The starting design is a nanobody that sits on its target mainly through CDR3, which pairs backbone to backbone with a target strand, while CDR1 and CDR2 cover the adjoining surface. The target is a membrane protein from Xanthomonadaceae, possibly just one domain of it.

Target sequence: MAVAEAESASAAPDAATEADYRQSVSKALAKTPGVIRGIWQTQLTLVIDRSGDDAQVWPRICKEVERYPSLRTVRIQLNPRPDHDEPVRWRQCRTF

Starting nanobody: QVQLQESGGGLVQPGGSLRLSCAASGLTSRIREMGWFRQAPGKEREFVAMIMTSIGITDYADSVKGRFTISRDNGKNTVYLQMDSLKPEDTAVYYCAALVILRYDEDYVDLEISWGQGTQVTVSS

The two are predicted to dock like this:
Amino acid sequence: MAVAEAESASAAPDAATEADYRQSVSKALAKTPGVIRGIWQTQLTLVIDRSGDDAQVWPRICKEVERYPSLRTVRIQLNPRPDHDEPVRWRQCRTF
Amino acid sequence: QVQLQESGGGLVQPGGSLRLSCAASGLTSRIREMGWFRQAPGKEREFVAMIMTSIGITDYADSVKGRFTISRDNGKNTVYLQMDSLKPEDTAVYYCAALVILRYDEDYVDLEISWGQGTQVTVSS
């Protein structure tokens, strides 16, 4: 019962903490199969260069992003694979 | 189909202010975010500011933080960009943009950008 009264639910993390989260995600993405790199253009825009197709990489990208609740709303720009003629895609991870 | 109509551009001296408005119409229930990009002559279109329509979270380009403020009408499909402390380098055509839900998938939300026609902002002494 008292847990529900933890009504002072934590505020959004401060700017320095969020920057650490973004850096952690970028580092993990650089080691993710099918992903070349993830670069933050803004605090809410993540740009992905990748070598794997959408089905391969998307679950892996979202696994990393979803580790941090404050990042679950970020826009993800999914750049085309090198030497492929395909569009840039804009997506967000599925949230509840 | 979402249509965007900008207004409020003009000529202003350095240090001055302008307020841009963008009204959305059409299938507005699919709009996830609204905001602004800008394009100066000979340059790429660049992000300026965005607001998530459902929860009000805002995002700004570093070059405008502290000077520009994005806001929206309570429950309406209109967003505003208050531009204060304007500099000559803010001179550009400002485009309203909406990130519109294209489809919900099991693992993601697909988005597409809709653009307005643009409004000129000129900051000149």

Nothing here is measured; every structure and every effect is a prediction. Numbering is sequential along each chain, with no antibody scheme.

Binder Val109 and Leu111 make the backbone pairing, with target Gln92 and Trp90. Binder Glu33 and Asp59 form salt bridges to target Arg75, and framework Phe47 rests on target Thr42. Each mutant is made from the best design so far, the baseline. Edited residues always belong to the binder, and the partners they touch to the target.

Glu33Val/Asp107Met replaces an acid paired with Arg75 and a residue that makes a backbone hydrogen bond to target Trp58. Predicted engagement is reduced relative to the baseline. The mutant cannot be placed with confidence, so the missing salt bridge is only a suspect.

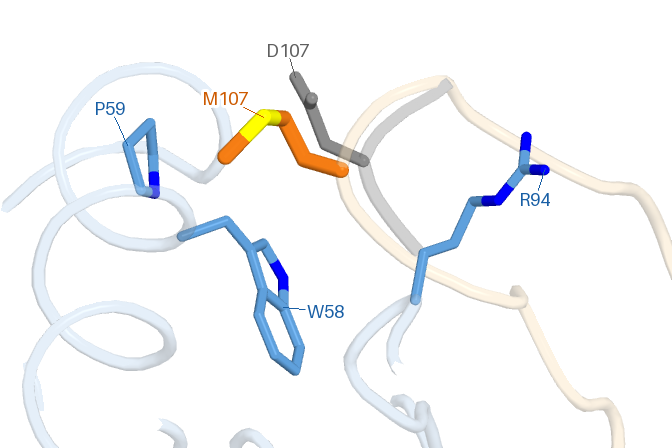
Asp107Met, with the old side chain gray, the new one orange, and target Trp58, Pro59 and Arg94 blue. These views use one predicted model apiece and draw its polar contacts as dashes; the text counts only contacts that most of the models share.

Asp59Leu/Asp107His/Leu111Ile changes the same position 107, along with the aspartate touching Thr42, Leu44 and Arg75 and the leucine lying across Trp90, Arg91 and Gln92. My read of the prediction is a probable loss in affinity. No reliable pose emerges, and the three edits cannot be separated.

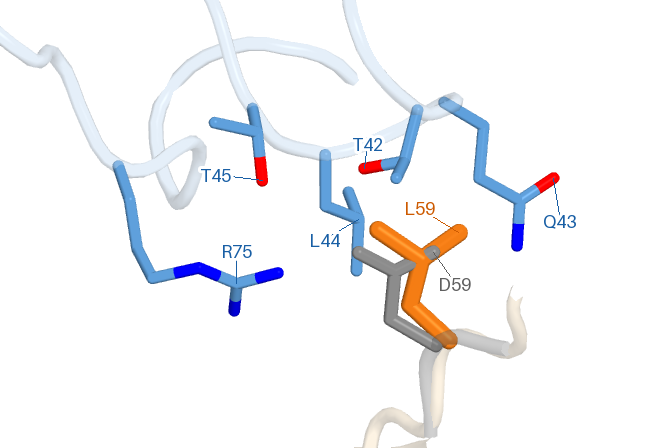
Asp59Leu laid onto the earlier pose, near target Thr42, Leu44 and Arg75.

Tyr108Leu removes a ring that lies against target Trp58 and Arg91 and hydrogen-bonds to the latter. Following this edit, the binder is expected to bind less tightly. Its placement is uncertain, but a short, branched hydrocarbon may offer this site neither a flat face nor a polar tip.

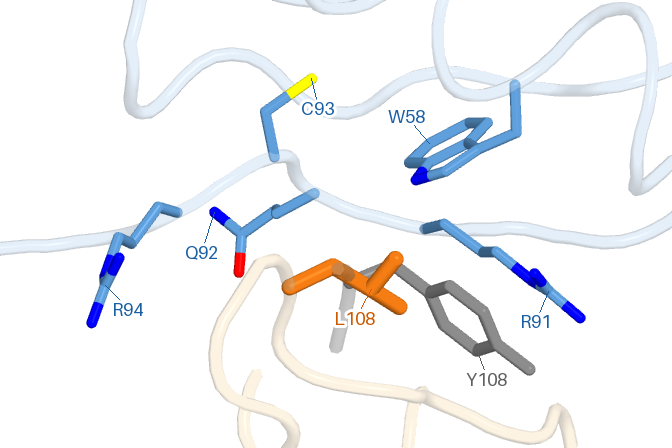
Tyr108Leu beside target Trp58 and Arg91.

Arg32Glu/Glu33Gly/Glu106Tyr alters the CDR1 partners of Gln92 and Arg75, plus a glutamate that grazes Arg94. The set is predicted to underperform the baseline, which remains the starting design. There is no trustworthy pose, though losing Glu33 is again a plausible cost.

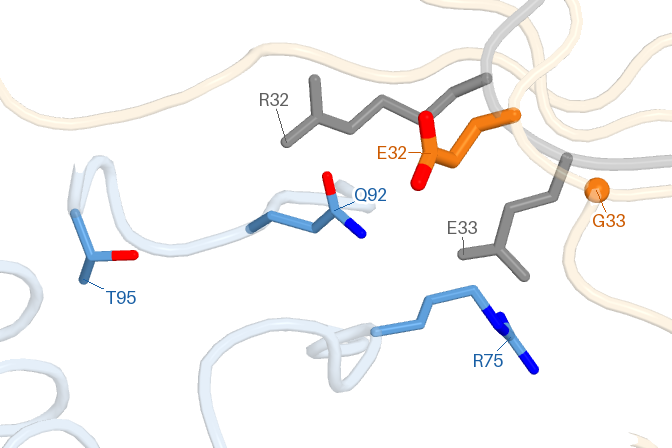
Arg32Glu/Glu33Gly near target Arg75 and Gln92.

Leu99Trp enlarges a CDR3 residue that only just reaches Arg75. Modelled engagement improves, and this becomes the baseline. The indole lies against both Arg75 and Trp90, probably filling space the leucine leaves open and giving the arginine an aromatic surface. The nanobody also shifts: its Met50 moves from Arg75 to Leu44, and its Asp59 trades the Arg75 salt bridge for contact with Gln43, including a hydrogen bond to that residue's backbone.

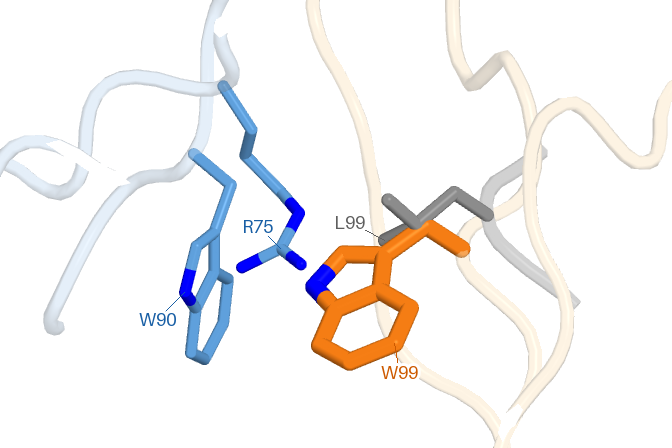
Leu99Trp with target Arg75 and Trp90.

Tyr108Phe takes the hydroxyl off a ring that, in this baseline, touches target Trp58 and Arg91 without a hydrogen bond. I read no real difference in predicted affinity, and the tyrosine stays. Phenylalanine keeps both contacts, so the hydroxyl seems dispensable here.

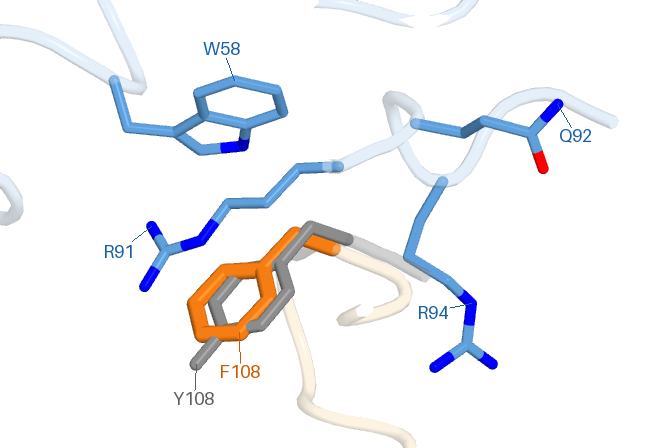
Tyr108Phe beside target Trp58 and Arg91.

Trp99Leu/Val109Glu withdraws the indole from Arg75 and Trp90 and puts a charge on the residue backbone-paired with Gln92. The binder is then expected to bind far less tightly, and it has no dependable pose. The reversion presumably gives back the earlier gain; the glutamate's own share is unknown.

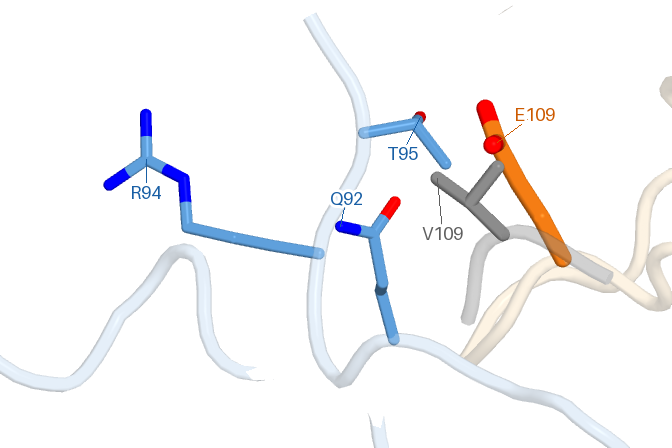
Val109Glu near target Gln92 and Arg94.

Asp110Glu/Leu111Val lengthens the acid bridged to Arg91 and shortens the leucine touching Arg75, Trp90 and Gln92. In the prediction, the pair falls far below the baseline. Without a credible pose I can only infer that this stretch, held close to the target strand, is sensitive to side-chain length even when the chemistry is conserved.

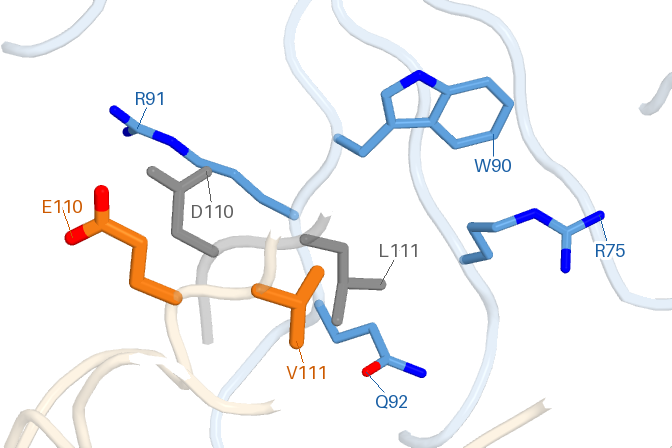
Asp110Glu/Leu111Val with target Arg75, Trp90, Arg91 and Gln92.

Asp107Ala strips the carboxylate from the residue with the backbone hydrogen bond to target Trp58. Computed engagement is comparable, and the baseline is unchanged. That bond survives and a backbone pairing with Arg94 appears, suggesting that this position works mostly through its main chain.

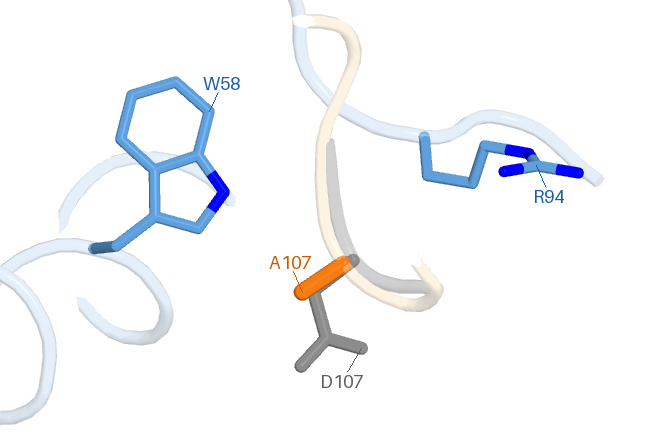
Asp107Ala with target Trp58 and Arg94.

Thr58Trp/Val109Ile enlarges a CDR2 residue with no steady contact and the valine paired with Gln92. Here the prediction points to a gain in affinity, and both edits are carried forward. Binder Trp58 reaches Ala6 near the target's N-terminus and makes a backbone hydrogen bond to Gln43, while Ile109 keeps its pairing and adds packing against Gln92 and Arg94. Binder Ile57 also meets Gln43, though Asp59 loses its hydrogen bond to Thr42 and Asp110 its salt bridge. Added buried surface at either edited site could account for the gain.

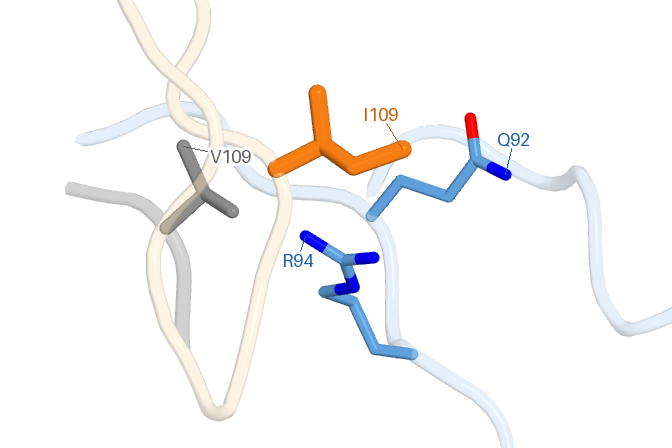
Val109Ile with target Gln92 and Arg94.

Arg32His/Asp107Asn/Tyr108Gln replaces an arginine that hydrogen-bonds to Gln92 and the Thr73 backbone while sitting near the like charge of Arg75. It also changes both CDR3 residues that contact target Trp58. Following these edits, the binder is predicted to bind more tightly, and it becomes the baseline. His32 keeps both hydrogen bonds and settles against Arg75, plausibly because a mostly neutral ring eases the repulsion. Asn107 retains the backbone bond, and Gln108 preserves the packing on target Trp58 and Arg91 while adding a hydrogen bond to the arginine. Binder Asp110 regains its salt bridge. No single edit can claim the improvement.

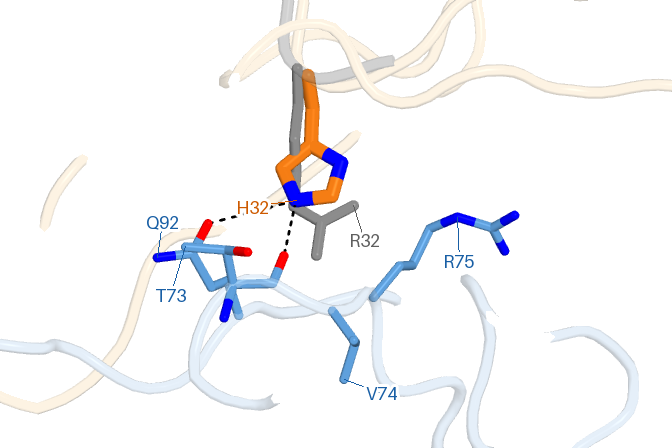
Arg32His, with the old binder laid onto the new pose, near target Thr73, Arg75 and Gln92.

Asp59Tyr puts a large ring where aspartate fits against Thr42 and Gln43 and bonds to the Gln43 backbone. My read is a large loss in predicted affinity. No convincing pose results; the tyrosine may be too bulky to reproduce that close polar contact.

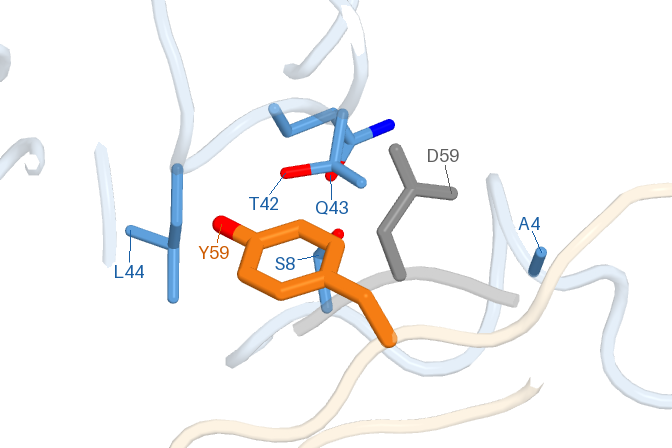
Asp59Tyr near target Thr42, Gln43 and Leu44.

Met50Phe/Ile57Ser/Asp105Glu changes two hydrophobic residues on Leu44, the isoleucine also touching Gln43, and an acid that brushes Arg94. The set is predicted to underperform the baseline by a wide margin. Its pose is unresolved, but a rigid ring and a small polar side chain could both spoil the fit around Leu44.

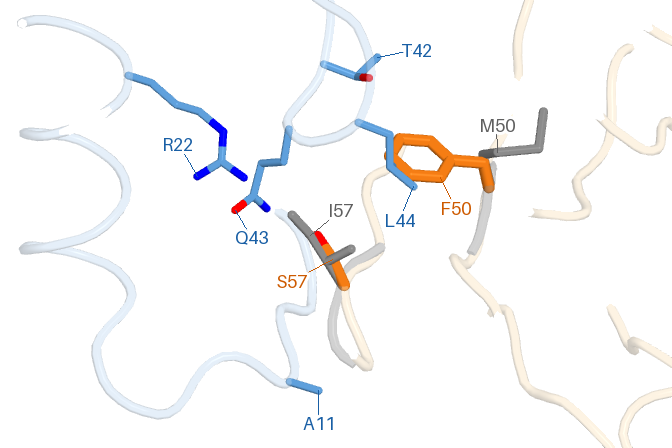
Met50Phe/Ile57Ser laid onto the earlier pose, near target Thr42, Gln43 and Leu44.

Trp58Thr/Trp99Leu/Gln108Tyr restores three starting residues. In the baseline, binder Trp58 now rests on Ala9, Trp99 on Arg75 and Trp90, and Gln108 on target Trp58 and Arg91. Modelled engagement is greatly reduced. In a shifted pose, Thr58 merely skims Leu44, Leu99 holds only Trp90, and Tyr108 touches only Arg91, with no hydrogen bond. Binder His32 also loses Thr73 and Arg75, so the cost is probably spread across the interface.

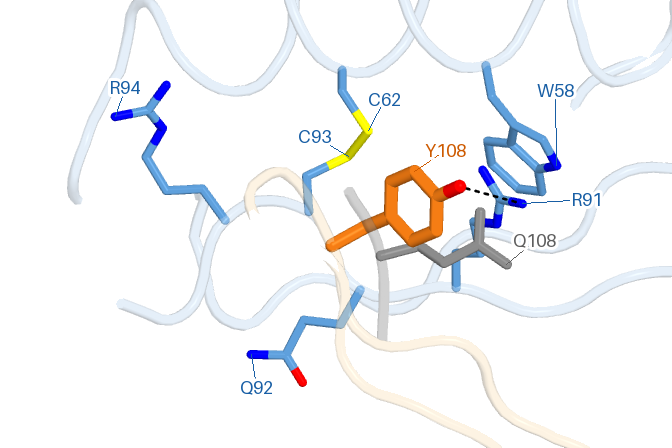
Gln108Tyr beside target Trp58 and Arg91.

Met52Phe/Asp59Ser/Tyr104Trp edits the methionine spanning Leu44 and Thr73, the aspartate on Thr42 and Gln43, and a tyrosine against Arg94. I read this as a steep drop in predicted affinity. The binder moves, Phe52 keeps only Leu44, and Ser59 and Trp104 scarcely reach Gln43 and Arg94, respectively. All three sites lose contact, and any of them could contribute.

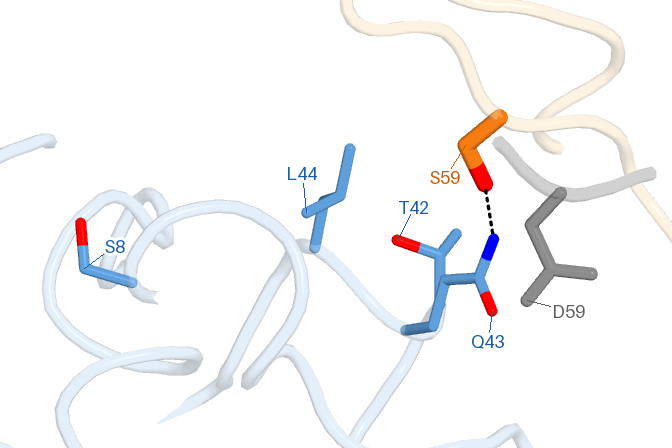
Asp59Ser near target Thr42, Gln43 and Leu44.

Leu111Met swaps the branched side chain on Arg75, Trp90 and Arg91 for a linear one. With this edit, the binder is expected to bind much less tightly. Methionine keeps Arg75, Trp90 and the backbone pairing but loses Arg91, and the pose shifts, taking binder His32 off Arg75 and Met52 off Leu44 and Thr73. Leucine's shape may help seat the other loops.

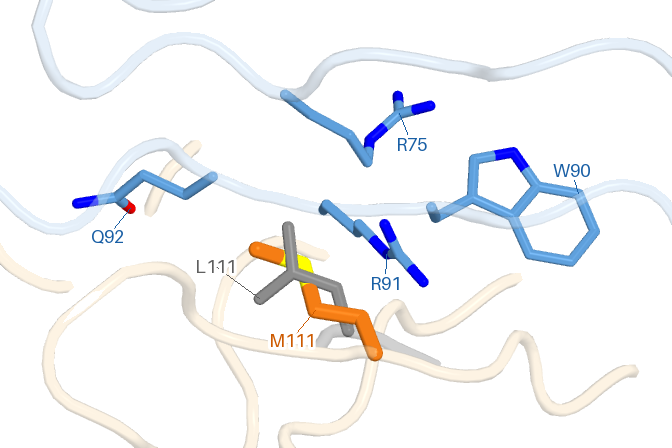
Leu111Met with target Arg75, Trp90 and Arg91.

Trp58Leu shrinks the binder residue that lies on Ala9 and makes a backbone hydrogen bond to Gln43. Its computed standing is far below the baseline. The hydrogen bond persists, but the Ala9 contact goes and the pose changes. This lone edit shows that the side chain matters in the model, likely because the indole reaches the target's N-terminal segment.

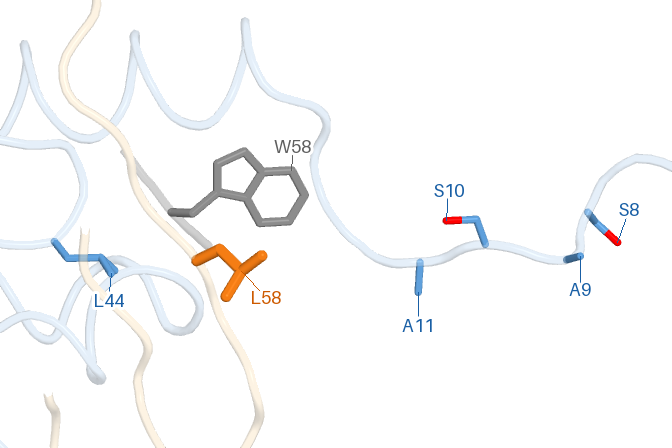
Binder Trp58Leu near target Ser8, Ala9 and Leu44.

His32Arg/Trp58Thr reverts the histidine touching Thr73, Arg75 and Gln92, together with that same tryptophan. Predicted engagement is sharply reduced. The binder shifts, Arg32 holds only its hydrogen bond to Gln92, and Thr58 makes just glancing contact with Leu44. This fits a need for the indole, though it leaves the histidine's separate contribution open.

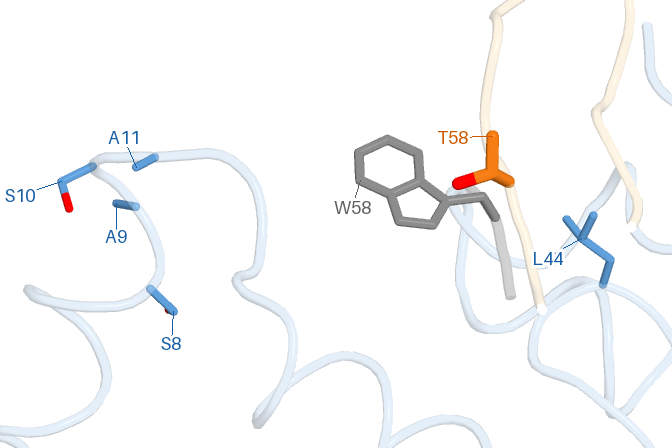
Binder Trp58Thr near target Ser8, Ala9 and Leu44.

The best design overall carries Arg32His/Thr58Trp/Leu99Trp/Asp107Asn/Tyr108Gln/Val109Ile. It is predicted to be far better than the start, and its interface is modelled with confidence.

Final nanobody: QVQLQESGGGLVQPGGSLRLSCAASGLTSRIHEMGWFRQAPGKEREFVAMIMTSIGIWDYADSVKGRFTISRDNGKNTVYLQMDSLKPEDTAVYYCAAWVILRYDENQIDLEISWGQGTQVTVSS

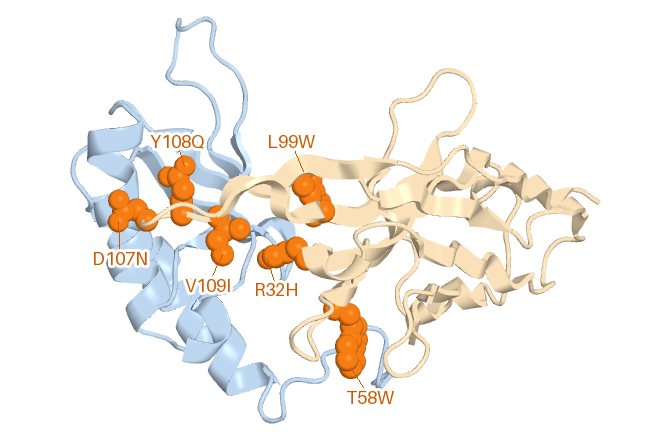
The whole final complex, with the target pale blue, the binder pale orange, and side chains that differ from the start as orange spheres.

The predictions favor a binder that pairs CDR3 with the target's Trp90 to Gln92 strand and surrounds target Arg75. On the binder, that means tryptophan at 99 and leucine at 111, both supported by single edits. Glu33 and Asp110 supply the charges opposite target Arg75 and Arg91, and His32 and Ile109 add packing, although the evidence for these four comes only from combined edits. Position 108 accepts an aromatic ring or a hydrogen-bonding glutamine, and 107 appears to need little beyond its backbone. In CDR2, the models favor tryptophan at 58, a compact aspartate at 59 against target Thr42 and Gln43, and nonaromatic hydrophobic side chains at 50, 52 and 57 around target Leu44.

They argue against shrinking either of these binder tryptophans, and against tyrosine at 59, leucine at 108 or even a conservative swap at 111. More tentatively, they disfavor removing the acid at 33 or placing a positive charge beside target Arg75.